Engineer: The target is annotated as a phosphatidylinositol kinase from the Terrabacteria group, possibly just one domain: MATYVRGQMVTDDNAAELIAALTYGDLKVTGRLVDASNATLFGEISVGEEVFNCIYKPVTGERPLWDFPDGTLANREFAAYLISEELGISCVPPTVLRDGPFGYGMVQLWIDIDEAIDLAELYRRDLLELRKIALFDAVINNTDRKIGHLLPISEEEIYGCDHGVTFHVDDKLRTVLWQWESEPLTASEKESLTALSLSLSGEVGERLTSLITADEIHALKLRVSRLINEGIFPSPSPDWPAVPWPPF

The starting nanobody, numbered sequentially along its chain, is: QVQLQESGGGLVQPGGSLTLSCAASGYTSSIYSMGWFRQAPGKENEGVAAIVVKSGLTTYADSVKGRFTISRDNAKDTVYLRMNSLKPEDTAIYYCASSVLKGGYSRDFYYWGQGTQVTVSS

Predicted complex (target, then binder):
Amino acid sequence: MATYVRGQMVTDDNAAELIAALTYGDLKVTGRLVDASNATLFGEISVGEEVFNCIYKPVTGERPLWDFPDGTLANREFAAYLISEELGISCVPPTVLRDGPFGYGMVQLWIDIDEAIDLAELYRRDLLELRKIALFDAVINNTDRKIGHLLPISEEEIYGCDHGVTFHVDDKLRTVLWQWESEPLTASEKESLTALSLSLSGEVGERLTSLITADEIHALKLRVSRLINEGIFPSPSPDWPAVPWPPF
Amino acid sequence: QVQLQESGGGLVQPGGSLTLSCAASGYTSSIYSMGWFRQAPGKENEGVAAIVVKSGLTTYADSVKGRFTISRDNAKDTVYLRMNSLKPEDTAIYYCASSVLKGGYSRDFYYWGQGTQVTVSS
């Protein structure tokens, strides 16, 4: 029996199984954005009788950016996933790098959003899941946190997507989620950042060497240290636009 | 599978007004947002105004707020950019663009028109 898993919950109990399925399952492309400058493909991963919906972004479909090296966006998507997991935030859907029908790229579990949720109304609210994403964005130096990059299943479970433009050495944080600017970090948030700081000097740092540049890893370490030492959420840079255009 | 055609550009004196039109054709039901971008000589492409077709939510570049208005005629799949109080620095090629939404993912502006020249000159 082939089972279509709509809106499958990602839990601590099934995360490793999902990663294995995304990595080793049979990837079949089922649709694509027509004429997209970045090839974003919709697919199915089959493992036995189970079928998982996914997003597939092949490296060959990436559009050059003036301030990032060519061909690195898929790696940055995976690096963002690793950081999300290491922080204990888990705001990025399960993500892998693998070969697929259109070459090597990023494959990410599809999140069925609750389309009844009005994102234009939701994104300004003081929700824990949004606060987690705001901290995550500050860590990865996300330059493009638009309203449309929020994937709500409910007010209590919100994922982020589209993390390809991240980890730049210069502070370029650009987000719609500024409601916590300059607010103190909680003890739990500082503990998570401290754990990440240690891992960046160990296993996670080693994994990042194949994904982003050495200078970017160094900048990431400095950014995490600043967050811990200052103990507050960042505020908008006076030297860089603070909000994506368009924000939606 | 979406085609965009701009019109309404031209030469205008400072303080003048123009209205640009962008007609969409093809698979227009896939459009999430439409907007206007501009590129002045020697400068990078910049966003000017955009509108989400379903909700009517709009955004403007700071440099044009209060002077420019974006609107959409849903029956004609057309967006308009009404430009008032034009300044020499508004001189640029203006491009219409549209984005699509698939599976809850908003994407960058993907379909582009060929551009229409606006020149503000005394």

Where does it sit?

Analyst: It spans the target's C-terminal W245 to F248, the L33 to D35 loop, and a hydrophobic strand surface including I55 and L151. All structures and substitution effects here are computed, not measured.

Engineer: The first round is Y32S/Y110D. In the binder, CDR1's Y32 rests against target F248, and CDR3's Y110 against target V34 and D35. What happens?

Analyst: The pair is predicted to diminish binding, and no reliable pose emerges. Losing two aromatic rings may cost packing, but their effects can't be separated.

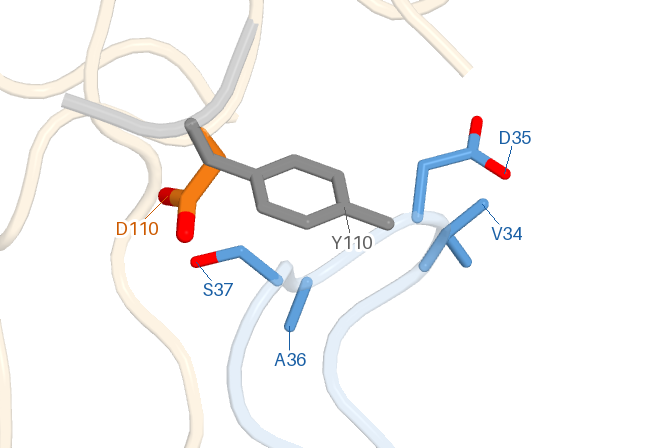
Y110D overlaid on the earlier pose near target V34 and D35, with the old side chain gray, the new orange and target residues blue. Here and below, any dashes link polar atoms that lie close in one sampled model; the description keeps to bonds found in a majority of the models.

Engineer: What about T59L/D108E? T59 in CDR2 contacts all of target W245 to F248, while D108 in CDR3 grazes target K146.

Analyst: Predicted binding drops, with the placement uncertain. Both side chains grow, and leucine may crowd the target's tail.

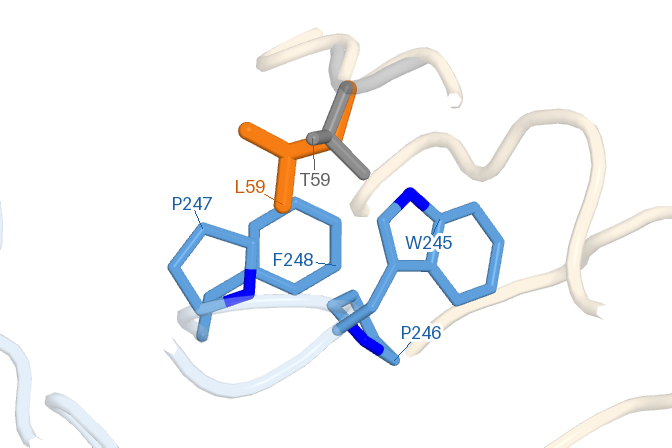
T59L overlaid on the earlier pose beside target W245 to F248.

Engineer: Next is Y32R/K102Q, replacing the ring at target F248 and a CDR3 lysine lying against target L33 and F42.

Analyst: This is predicted to diminish binding, leaving no trustworthy pose. Arginine may suit F248 poorly, or glutamine may lack lysine's reach.

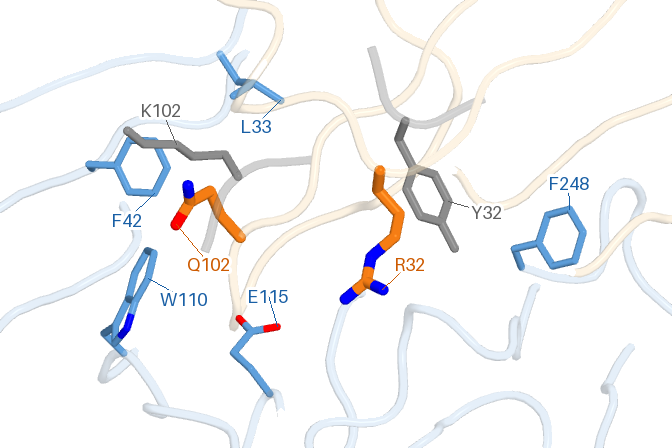
Y32R/K102Q with target L33, F42 and F248.

Engineer: And S106G/F109S in CDR3? S106 has no consistent partner, and F109 leans on target P246.

Analyst: Binding is expected to weaken, and the pose is unresolved. Aromatic rings pack well on proline, which serine can't imitate, and glycine could also loosen the loop.

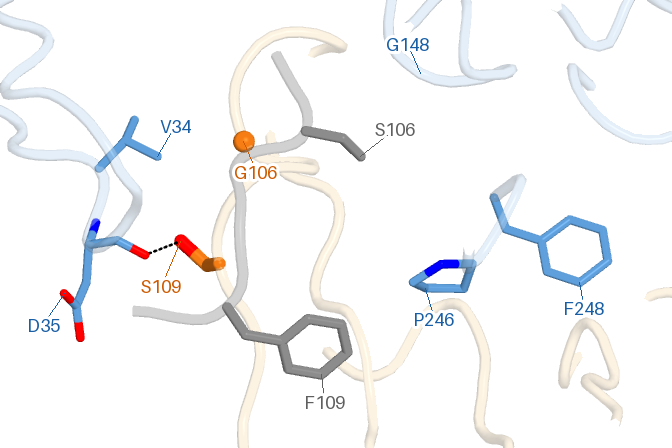
S106G/F109S with target V34, D35 and P246.

Engineer: K102D/Y110R puts an acid where lysine meets target L33 and F42, and a base where tyrosine meets target V34 and D35. How does it fare?

Analyst: It is predicted to diminish binding. With no dependable pose, there is no evidence that arginine pairs with D35, and aspartate's short chain may forfeit lysine's packing.

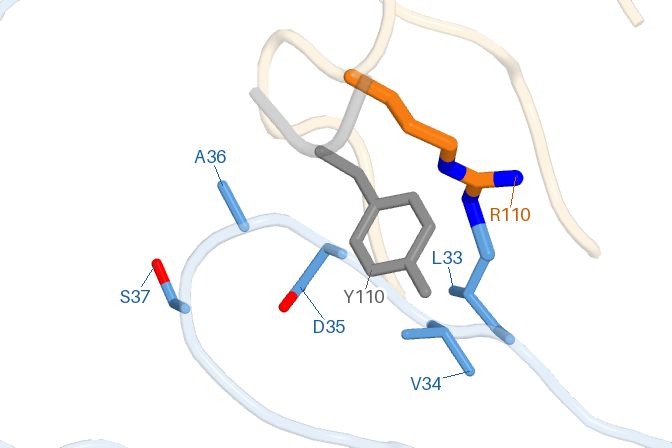
Y110R beside target V34 and D35.

Engineer: Then V52I/G103Y. CDR2's V52 touches target F248, and CDR3's G103 only brushes target W110 and I111.

Analyst: Predicted binding is essentially unchanged. I52 keeps the F248 contact and Y103 settles against target W110, but binder K102 loses target F42. Gain and loss may cancel. The starting design remains the incumbent.

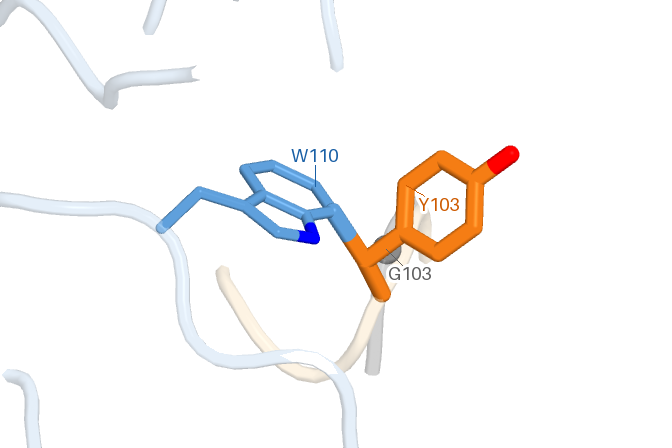
G103Y beside target W110.

Engineer: How about L57W/F109L? L57 in CDR2 contacts target A120 and F248, and F109 is the ring on target P246.

Analyst: The prediction is diminished binding, without a settled pose. Tryptophan could be too bulky there, or leucine a poor stand-in for a flat ring.

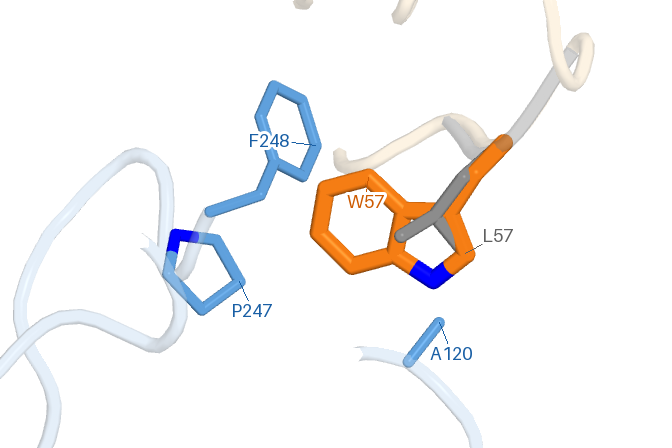
L57W overlaid on the earlier pose near target A120, P247 and F248.

Engineer: Y32T/V52A alters two residues that both touch target F248. What follows?

Analyst: Together they are predicted to diminish binding, and the arrangement is unclear. Shrinking both plausibly leaves F248 less well enclosed.

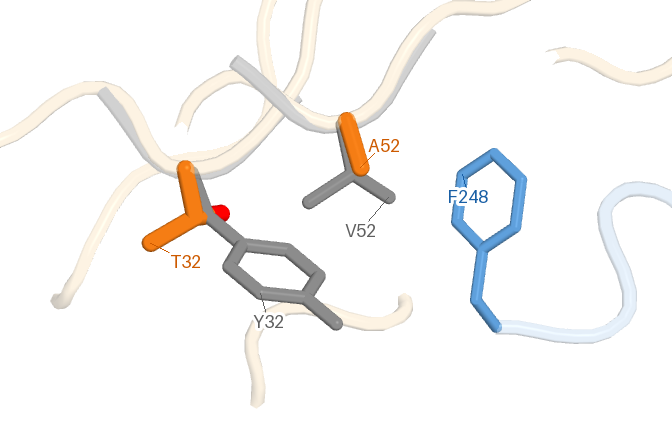
Y32T/V52A overlaid on the earlier pose around target F248.

Engineer: Now T59M alone, at the threonine lying along target W245 to F248.

Analyst: This substitution by itself lowers predicted binding and yields no credible pose. Along with the earlier leucine variant, it suggests a snug spot that suits compact threonine better than a longer hydrophobic chain.

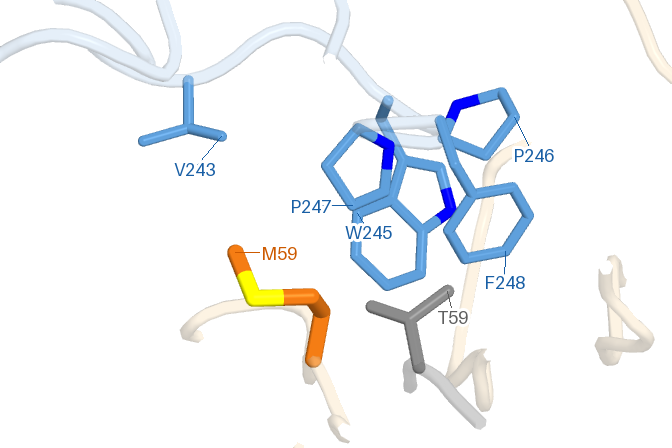
T59M beside target V243 and W245 to F248.

Engineer: What of D108F/F109W? The aspartate just reaches target K146, and the phenylalanine sits on target P246.

Analyst: Modelled binding declines, with no firm placement. Removing an acid near lysine, or crowding CDR3 with larger rings, could be responsible.

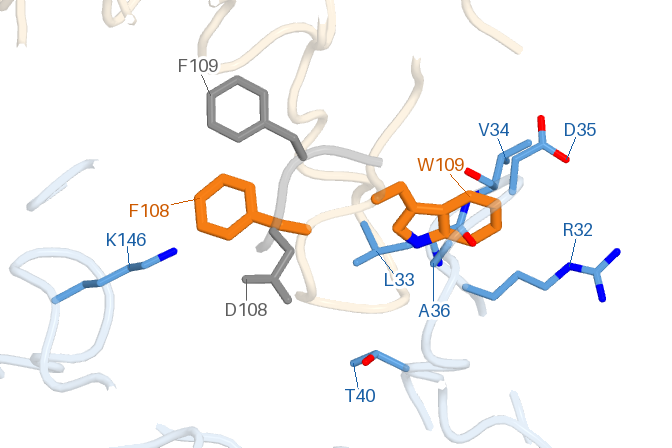
D108F/F109W overlaid on the earlier pose near target L33, V34, D35 and K146.

Engineer: And Y32W, changing only the CDR1 tyrosine on target F248?

Analyst: It is predicted to boost binding and becomes the incumbent. Tryptophan keeps F248 and also reaches target L119, I147 and G148, although binder K102 loses target F42. The broader ring probably covers more hydrophobic surface, consistent with the setbacks in pairs carrying serine, arginine or threonine here.

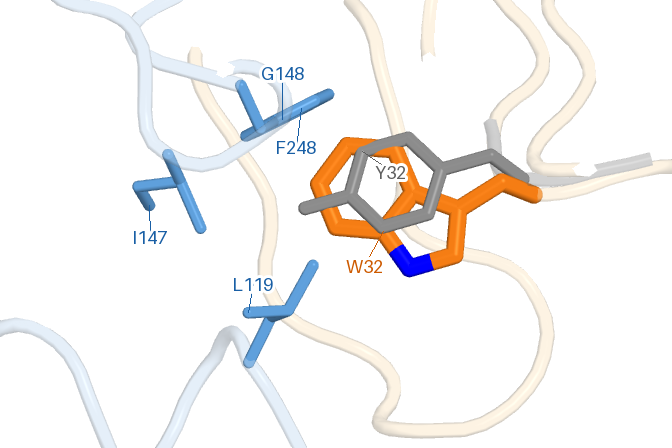
Y32W with target L119, I147, G148 and F248, the old binder overlaid on the new pose.

Engineer: With W32 in place, consider S33T/Y110E. CDR1's S33 contacts target F248, and binder Y110 contacts target V34 and D35.

Analyst: That is predicted to diminish binding sharply against the incumbent, and no convincing pose forms. Threonine's extra methyl might crowd F248, but the pair can't establish which substitution is responsible.

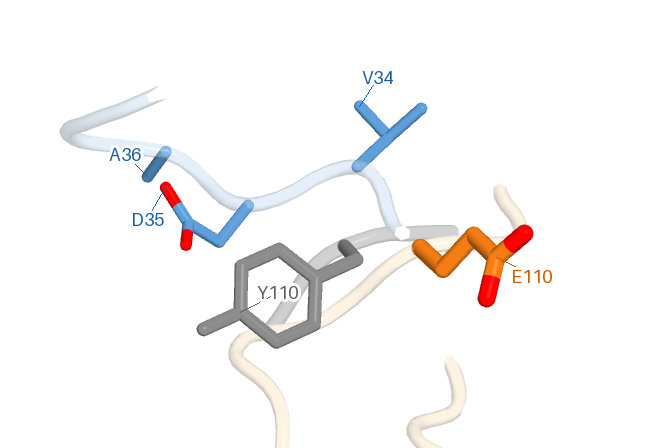
Y110E near target V34, D35 and A36.

Engineer: What does L57I/G104S do? L57 touches target A120 and F248, while G104 in CDR3 skims target W110, I113 and L151.

Analyst: Predicted binding falls far below the incumbent's, with the pose in doubt. Isoleucine branches closer to the backbone, and serine adds bulk where glycine has none, so either might disturb a close fit.

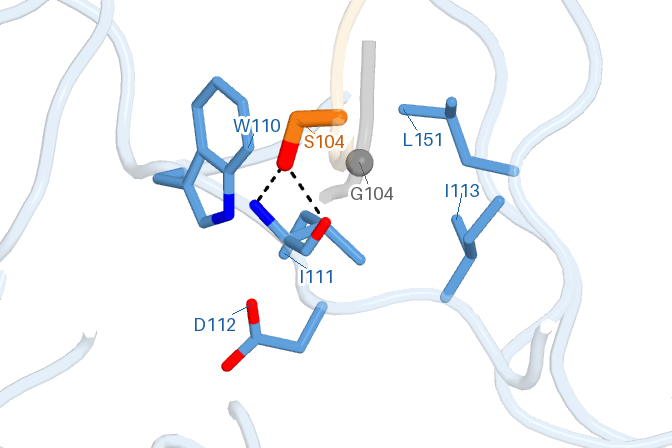
G104S near target W110, I113 and L151.

Engineer: And L101R/Y110E? L101 in CDR3 has no stable target contact, and binder Y110 lies against target V34 and D35.

Analyst: This pair is predicted to boost binding greatly and becomes the incumbent. R101 hydrogen-bonds to the backbone of target G148, while E110 retains only V34. Elsewhere, binder V100 gains target L33, K102 regains target F42, and Y105 hydrogen-bonds to the backbone of target I111.

Arginine may anchor CDR3, though neither substitution is tested alone. Since Y110E appears in both a large loss and a large gain, its partner evidently matters, which casts suspicion on S33T.

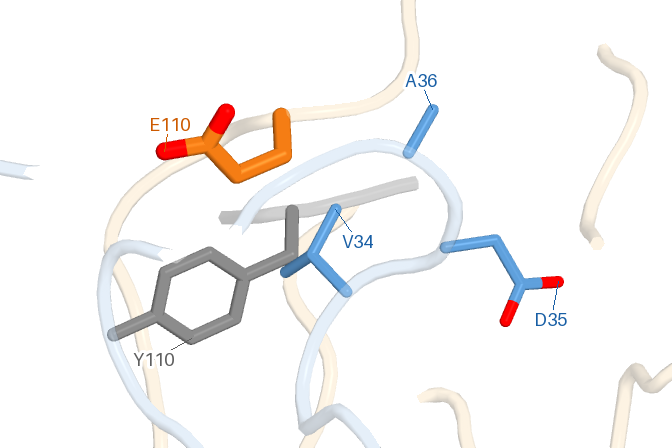
Y110E beside target V34, D35 and A36.

Engineer: Which design is best overall?

Analyst: Y32W/L101R/Y110E, with a confidently modelled interface and predicted binding far above the start: QVQLQESGGGLVQPGGSLTLSCAASGYTSSIWSMGWFRQAPGKENEGVAAIVVKSGLTTYADSVKGRFTISRDNAKDTVYLRMNSLKPEDTAIYYCASSVRKGGYSRDFEYWGQGTQVTVSS

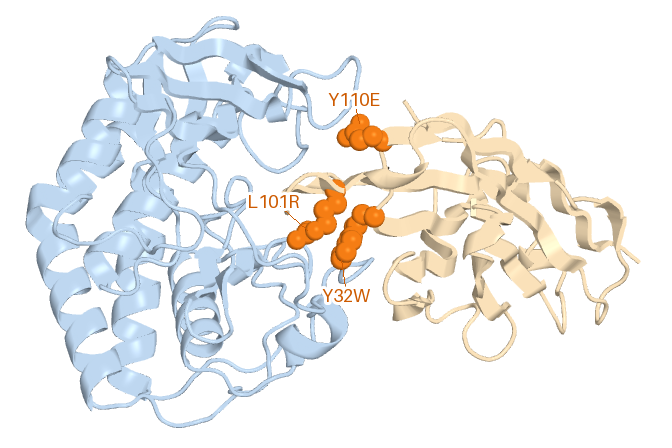
The final complex, target pale blue and binder pale orange, with side chains differing from the start as orange spheres.

Engineer: So what does this target want from a binder?

Analyst: The predictions favor enclosing target F248 with binder W32, S33, A50, V52, L57 and T59, while binder F37 meets target W245 and F109 meets target P246. Tryptophan is preferred at 32, although only its F248 contact persists in the final model, and compact threonine at 59.

In CDR3, they favor long basic side chains at 101 and 102, hydrogen-bonding to the backbones of target G148 and R32, with glutamate accepted at 110 alongside R101. Binder Y105 lays its ring on target I55, W110, L151 and C161, and D108 forms a salt bridge with target K146, despite target D144 nearby.

The clearest thing to avoid is a longer hydrophobic residue at 59. Shrinking 32, replacing L57, K102 or F109, and enlarging S33 or G104 also look unfavorable, though that evidence comes only from paired substitutions.